# Fitting a minibinder to a bacterial HIT domain protein

The surface in question belongs to a bacterial HIT domain-containing protein. It combines a long loop rich in aromatic side chains, a helix bearing both charged and nonpolar groups, and a neighbouring glycine-rich patch. A helical minibinder of 67 residues lies across it, mainly through its first and third helices.

Target sequence: MKRVRAGGGTSLSPRATGGQGTRERRLWAPWRMSYIRGPKTPGCIFCFDRKEDDERLVLRRERRAFVMLNKYPYTGGHVMVVPARHVSRPQDLSPADFAALGDLLCRTVAALERALAPHGLNVGMNLGRVAGAGVEDHIHFHVVPRWNGDHNFMPVLGGARVINEYLEDTARHLRPFFDW

Starting binder: GSGSESSEEMKEYIVEKVREILKKAKEDPSKVDKKEVKRLIKLMKKHNLYSGLAFFKIYLKGALKKQ

In silico complex, binder last:
Amino acid sequence: MKRVRAGGGTSLSPRATGGQGTRERRLWAPWRMSYIRGPKTPGCIFCFDRKEDDERLVLRRERRAFVMLNKYPYTGGHVMVVPARHVSRPQDLSPADFAALGDLLCRTVAALERALAPHGLNVGMNLGRVAGAGVEDHIHFHVVPRWNGDHNFMPVLGGARVINEYLEDTARHLRPFFDW
Amino acid sequence: GSGSESSEEMKEYIVEKVREILKKAKEDPSKVDKKEVKRLIKLMKKHNLYSGLAFFKIYLKGALKKQ
Repeated sequence: MKRVRAGGGTSLSPRATGGQGTRERRLWAPWRMSYIRGPKTPGCIFCFDRKEDDERLVLRRERRAFVMLNKYPYTGGHVMVVPARHVSRPQDLSPADFAALGDLLCRTVAALERALAPHGLNVGMNLGRVAGAGVEDHIHFHVVPRWNGDHNFMPVLGGARVINEYLEDTARHLRPFFDW
Repeated sequence: GSGSESSEEMKEYIVEKVREILKKAKEDPSKVDKKEVKRLIKLMKKHNLYSGLAFFKIYLKGALKKQ
């Protein structure tokens, strides 16, 4: 189904639904799954009124950037660090905006280390649908905590569905670590 | 439990107990046996199930705060 690519159709990345004309793509991109569902609605999922912050699981909002928990996590502590400005490429941020984004990113990594004691973290940005971006028009960093052997255990906890059931509990646990 | 099953079978046992406890905690917190929880935590540490342990504690705490 080629037109399904909005759910990942053009992408030949692993786990990209829709674009998986063949299911054998093997690039690991666990955060990609969460964005395939979102883009059918017009408007930007990162451009919302701060009154929606609690509903959107925002953990920390600052003038130039904010941190929010991913509502469609591959792992339980997957967060996003998002510039307040709506730009599709990192080079389109002003130096001041990018500096603020980077500072918040560093503080986010430290907060997750204290809150979850992960053995490591993946930190990165997907640019373009082929690279696994579910939202192409508003850049964001993914920060994904990792533990030794976690690919064997988290899916067994029931995977994304169980994580979704406890998503607000996760946000409640994390928020105090973002109160600096 | 007694069993000298393989490491994979022990991990499966642990996961099943985690799911049972979380379900009890959501449905009726009074049915959650704290000694069983402590034993399960020790078992998860022994078998290096670190991500599961981290989120089990978070999920259990959240579920038990319900009235």

All structures and effects described here are computational predictions, judged at the binding interface, rather than measurements. Each variant is built on the current lead, initially the starting binder, and compared with it. Substitutions are always in the binder, and every residue mentioned with a number above 67 is the target's.

## The third helix and the loop before it

What does L49P do to the binder loop, where Leu49 rests against the target's Phe153? The predicted effect is negative, and the substitution is dropped. The variant cannot be placed reliably on the target, so its contacts are unknown. Proline may restrict the backbone leading into helix 3.

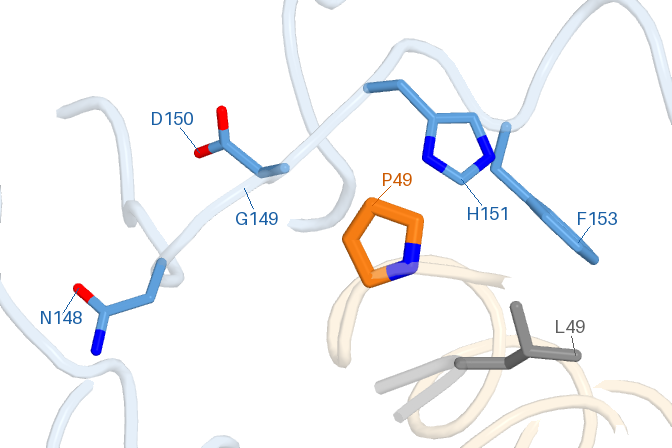
L49P near target residues His151 and Phe153, with the old side chain gray, the new one orange and the target's residues blue. Each close-up shows one of several predicted models, with close polar atoms joined by dashes; the description keeps to bonds found in a majority of the models.

How do F55Y, Y59F and G62Q fare together? In helix 3, Phe55 sits against the target's Gly76, Gly77, Leu116 and Trp147, Tyr59 meets Tyr166, and Gly62 grazes Asp169. Predicted binding is weaker, so the starting binder stays. Again no trustworthy pose emerges. An added hydroxyl might suit the snug site around position 55 poorly, but any of the substitutions could be responsible.

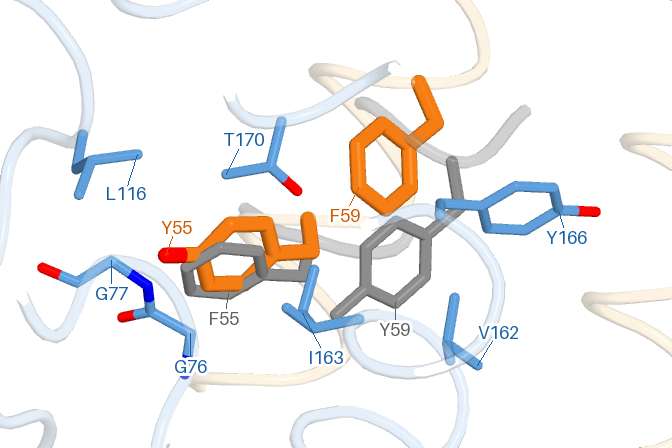
F55Y and Y59F with target residues Gly76, Gly77, Leu116 and Tyr166.

What about Y50N, A54P and Y59H in the same helix? Tyr50 lies against the target's His119 and Trp147, Ala54 against Trp147, and Tyr59 against Tyr166. The combination is predicted to be harmful and is set aside. Its position on the target is uncertain too. Proline lacks the backbone NH that a helix needs, making A54P a plausible but unproven culprit.

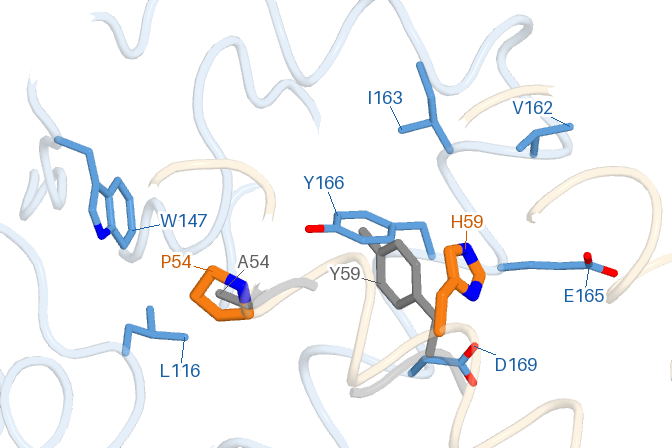
A54P and Y59H with target residues Leu116, Trp147 and Tyr166.

## Around the target's Phe153 and Tyr166

What follows from V15L in helix 1, where Val15 touches the target's Phe153 and Val156? It is predicted to boost binding, and this variant becomes the current lead. Leu15 keeps those contacts and also reaches His151, suggesting that the longer nonpolar side chain fits this loop more fully. Elsewhere, binder Arg19 meets Val156, Phe55 meets Phe153 and Ile58 meets Asp169, while Ala54 eases away from Trp147.

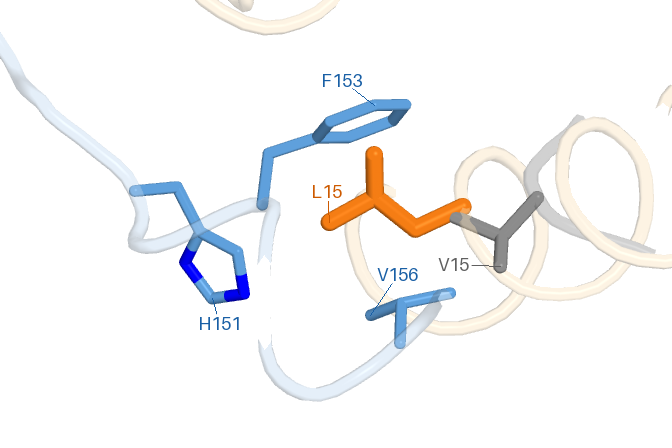
V15L with target residues His151, Phe153 and Val156.

How does Y59H behave alone, with Tyr59 now spanning the target's Phe153, Leu157 and Tyr166? It is predicted to be deleterious and is not kept. His59 retains Tyr166 and forms a hydrogen bond to Asp169, and binder Ser51 gains one to the backbone of His151. However, the smaller, more polar ring loses Phe153 and Leu157. The new bonds apparently fail to repay that lost nonpolar contact.

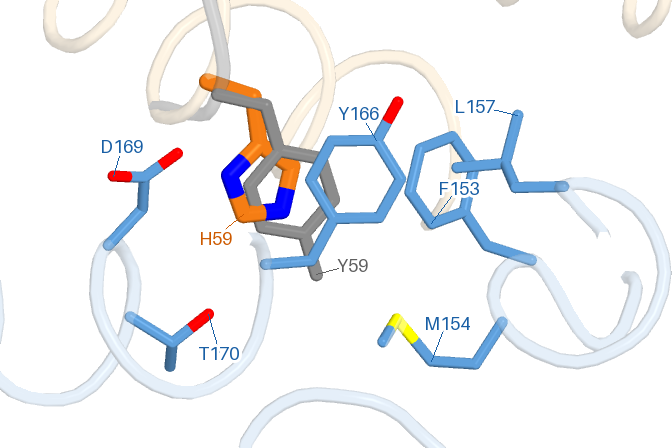
Y59H with target residues Phe153, Leu157, Tyr166 and Asp169.

What happens with L49H, I58L and Y59V? In the current lead, Leu49 touches the target's His151, Ile58 touches Asp169 and His173, and Tyr59 covers Phe153, Leu157 and Tyr166. The set is predicted to diminish binding, leaving the lead unchanged.

The binder settles differently, with His49 against Phe153 and Leu58 among Gly76, Leu116, Thr170, His173 and Leu174. Val59 keeps only Tyr166, and Leu15 loses His151. Shrinking position 59 may again be costly, though the rearrangement blurs the cause.

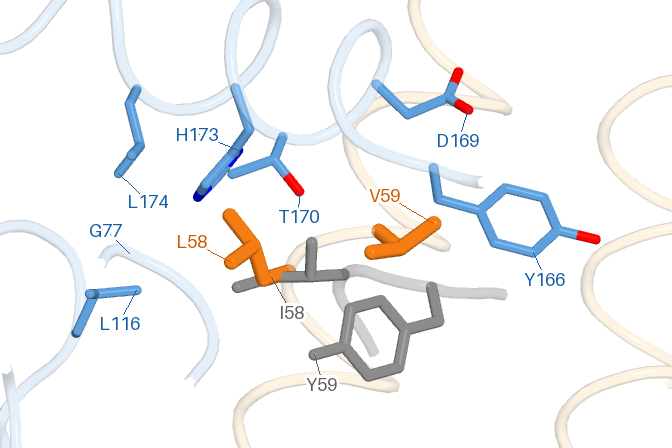
I58L and Y59V with target residues Leu116, Tyr166, Thr170, His173 and Leu174.

Do V18M and F56M make a difference? Val18 in helix 1 contacts the target's Phe153, which Phe56 in helix 3 only brushes. The pair is predicted to be neutral and is not carried forward. Met18 maintains the contact, Met56 has no lasting partner, and Ile58 loses Asp169. Methionine seems to supply much the same greasy surface as valine here.

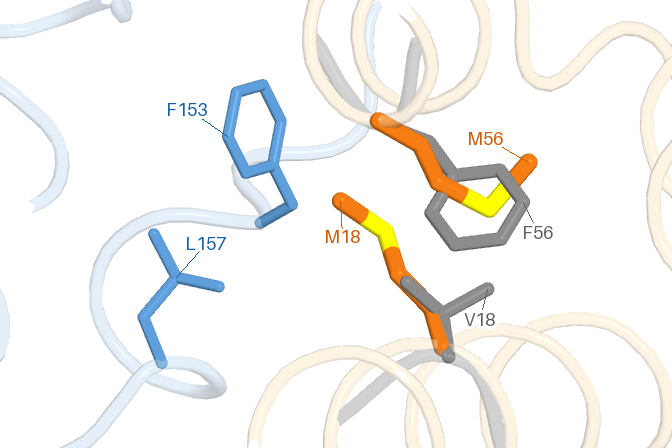
V18M and F56M with target residues Phe153 and Leu157.

## Trp147 and the target's acidic helix face

What comes of D28S and S51G? Asp28 is in a binder loop with no persistent target contact, while Ser51 in helix 3 leans on the target's Trp147. The pair is predicted to be harmless but brings no gain, so the lead stands. Ser28 also stays clear of the target, and Gly51 only skims Trp147. The serine's small contact probably contributes little.

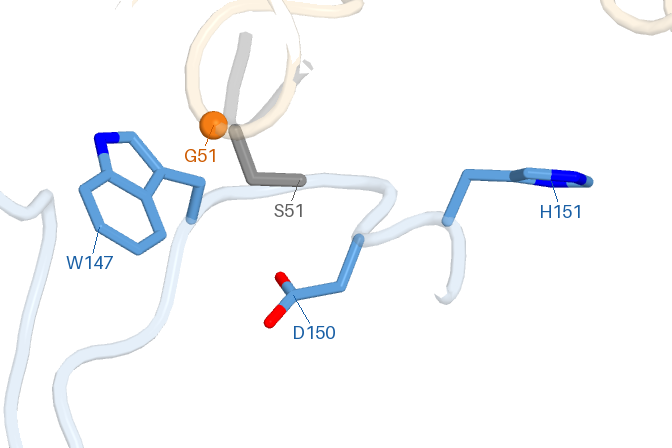
S51G with target residues Trp147, Asp150 and His151.

How does the interface respond to K26R and A54V? Lys26 in helix 1 forms salt bridges with the target's Glu165 and Asp169 and rests on Tyr166, while Ala54 is at the edge of Trp147. Predicted binding is stronger, and both substitutions enter the current lead.

Arg26 keeps lysine's partners, and Val54 sits firmly against Trp147. Valine's extra methyl groups may fill a gap beside the indole ring, and arginine's broad charged group may suit the acidic pair. Their separate contributions are unknown.

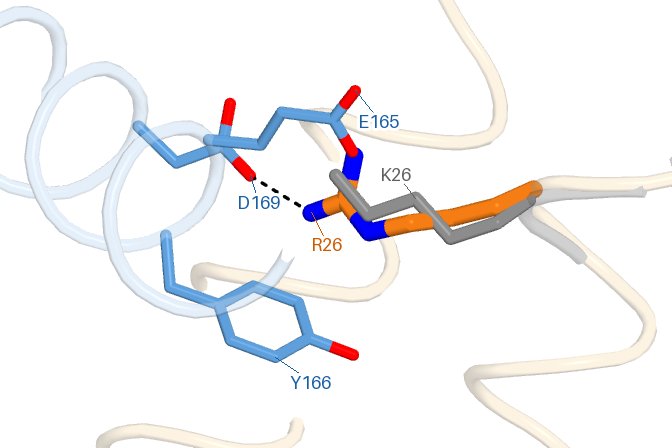
K26R with target residues Glu165, Tyr166 and Asp169, shown with the old binder overlaid on the new pose.

What does F55Q do where Phe55 nestles among the target's Gly76, Leu116, Trp147 and Phe153? This substitution is predicted to be harmful, and phenylalanine stays. Gln55 makes only glancing contact with Gly76, Phe153 and Met154. Binder Tyr59 trades Phe153 for Met154, and Arg26 loses Tyr166. A flexible, polar amide is probably a poor replacement for a flat ring in this largely nonpolar pocket.

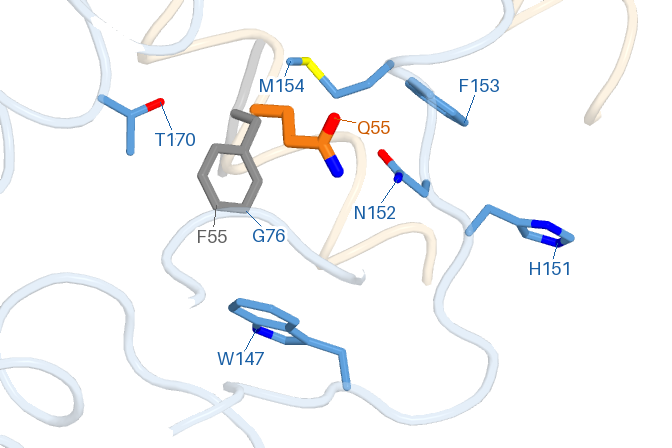
F55Q with target residues Gly76, Trp147, Phe153 and Met154.

How do E8D, L22M and R26Y play out along helix 1? Glu8 grazes the target's His151, Leu22 touches Tyr166, and Arg26 pairs with Glu165 and Asp169 while resting on Tyr166. The predicted effect is strongly negative, and none is kept.

Asp8 falls out of contact, whereas Met22 retains Tyr166. Tyr26 lies against Val162, Glu165 and Tyr166 and hydrogen-bonds to Asp169, but it cannot form salt bridges. Removing the positive charge beside these acids is a likely, though not isolated, cause.

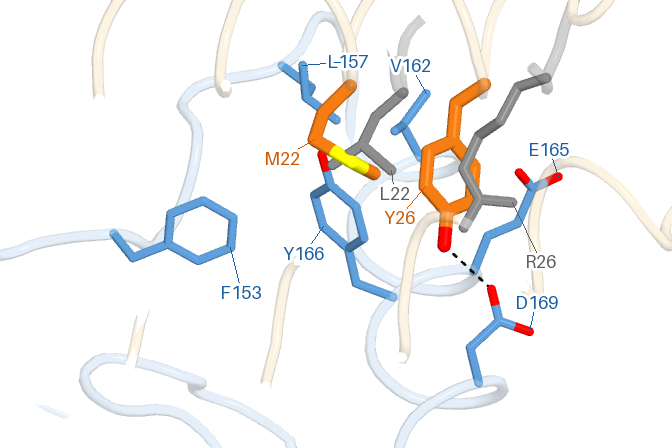
L22M and R26Y with target residues Val162, Glu165, Tyr166 and Asp169.

What is the effect of G3S, G52A and K66R? Gly3 in helix 1 and Lys66 in helix 3 have no regular target partners, and Gly52 only brushes Phe153. The set is predicted to be beneficial, and all three join the current lead.

Ser3 remains uninvolved, while Ala52 presses against Phe153 and may also steady helix 3. Arg66 forms salt bridges with Glu165 and Asp169, despite approaching the target's similarly charged Arg172. Tyr59 loses Leu157. Either the added methyl group or the new charge pairing could account for the gain.

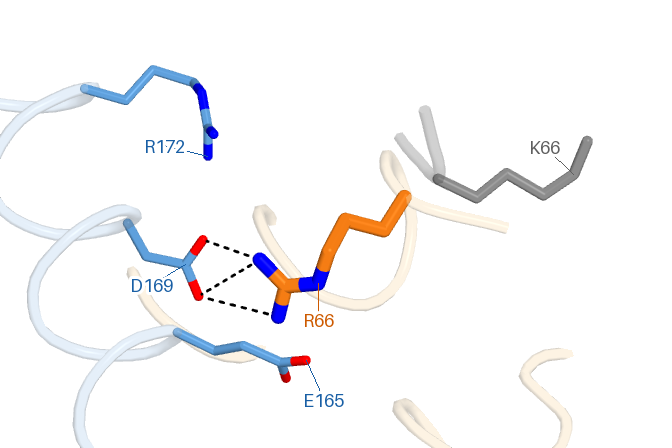
K66R with target residues Glu165, Asp169 and Arg172.

## Across the target's loop and helix

Where do L15D, L22E and R26K take the design? Leu15 contacts the target's His151 and Phe153, and Leu22 lightly touches Phe153 and Tyr166. Arg26 now lies against Val162 and Tyr166, hydrogen-bonding to the latter. Predicted binding is much weaker, so the lead is retained.

The binder moves, and Asp15 loses hold of the target. Glu22 contacts Leu157 and hydrogen-bonds to Tyr166, while Lys26 pairs with Glu165 but comes close to the positive Arg161. Replacing leucines with acids beside a nonpolar surface plausibly does much of the damage.

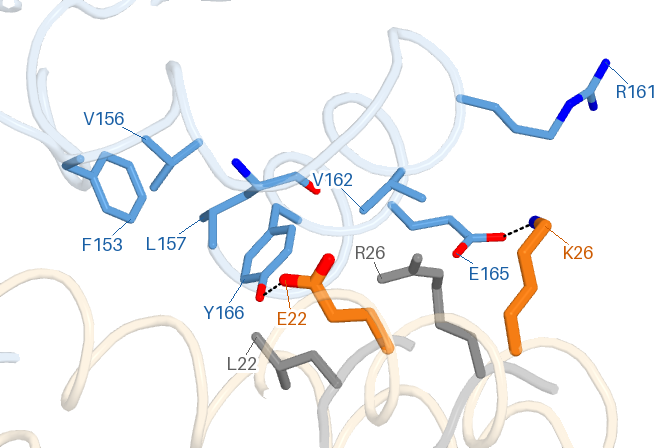
L22E and R26K with target residues Leu157, Arg161, Glu165 and Tyr166.

What happens to helix 3 with Y50T, V54A and F55I? All three original residues touch the target's Trp147. Tyr50 also reaches His119, and Phe55 meets Gly76, Gly77, Leu116 and Phe153. The variant is predicted to diminish binding sharply and is discarded.

Thr50 keeps Trp147 but loses His119, and Ala54 scarcely reaches Trp147. Ile55 leaves the glycine-lined pocket and instead touches Phe153, Leu157 and Tyr166. The smaller side chains probably leave the area around Trp147 underfilled, even though they include nonpolar ones.

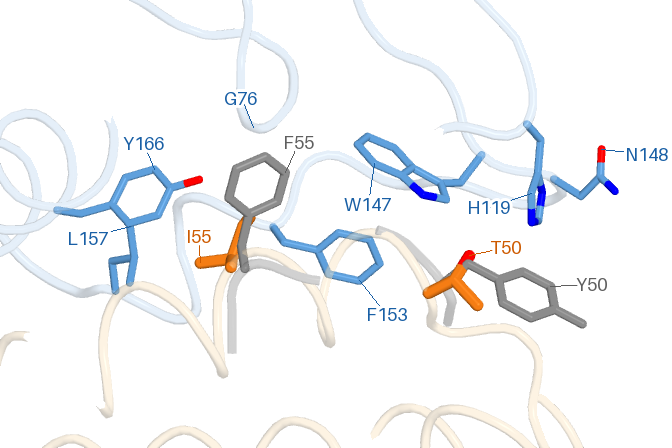
Y50T and F55I with target residues Gly76, His119, Trp147, Phe153 and Tyr166.

How do E8D, A52E and R66Y compare with the lead? Glu8 skims the target's His151, Ala52 touches Phe153, and Arg66 pairs with Glu165 and Asp169 near Arg172. The combination is predicted to be neutral and is not adopted.

Asp8 loses contact, Glu52 still touches Phe153, and Tyr66 lies against Arg172. Binder Leu15 and Leu49 lose His151, but Tyr50 gains Asn148 and Arg26 regains its salt bridge to Glu165. That bridge, with relief from repulsion by Arg172, may offset the removal of Arg66.

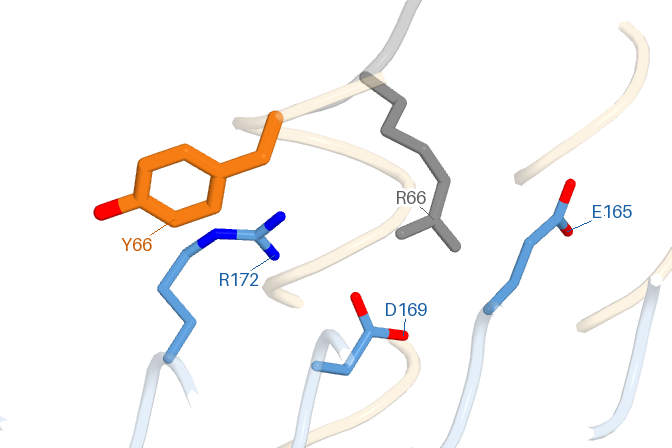
R66Y with target residues Glu165, Asp169 and Arg172.

## The whole interface

The best design carries G3S, V15L, K26R, G52A, A54V and K66R. Its interface is modelled with confidence, and its predicted binding is much stronger than the starting binder's.

Final binder: GSSSESSEEMKEYILEKVREILKKAREDPSKVDKKEVKRLIKLMKKHNLYSALVFFKIYLKGALKRQ

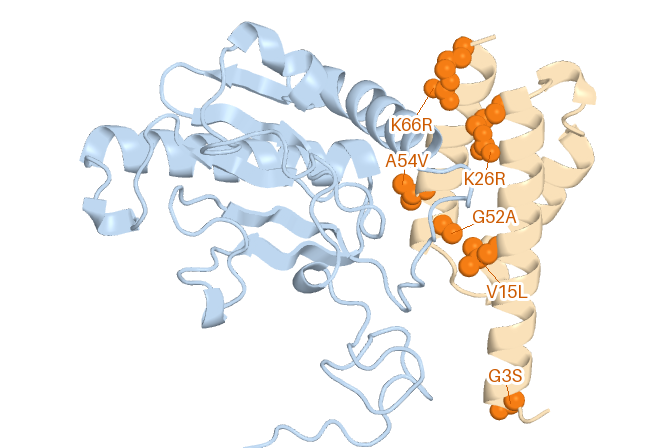
The final complex, with the target pale blue, the binder pale orange and the side chains that differ from the start as orange spheres.

The predictions favor nonpolar coverage of the target's aromatic loop. The clearest single-substitution evidence supports binder Leu15 against His151 and Phe153, Phe55 in the pocket by Gly76, Leu116 and Trp147, and Tyr59 spanning Phe153 and Tyr166. Tyr50 and Val54 around Trp147, and Ala52 beside Phe153, are supported only in combination with other changes. Positions 18, 51 and 56 appear more forgiving.

Near the target's Glu165 and Asp169, the predictions favor a positive side chain, with arginine at binder position 26 also covering Tyr166. A further arginine at 66 fits but seems replaceable. They argue against proline at 49 or 54, acids at 15 and 22, and smaller or more polar side chains at 55 and 59, although only L49P, F55Q and Y59H establish those costs individually.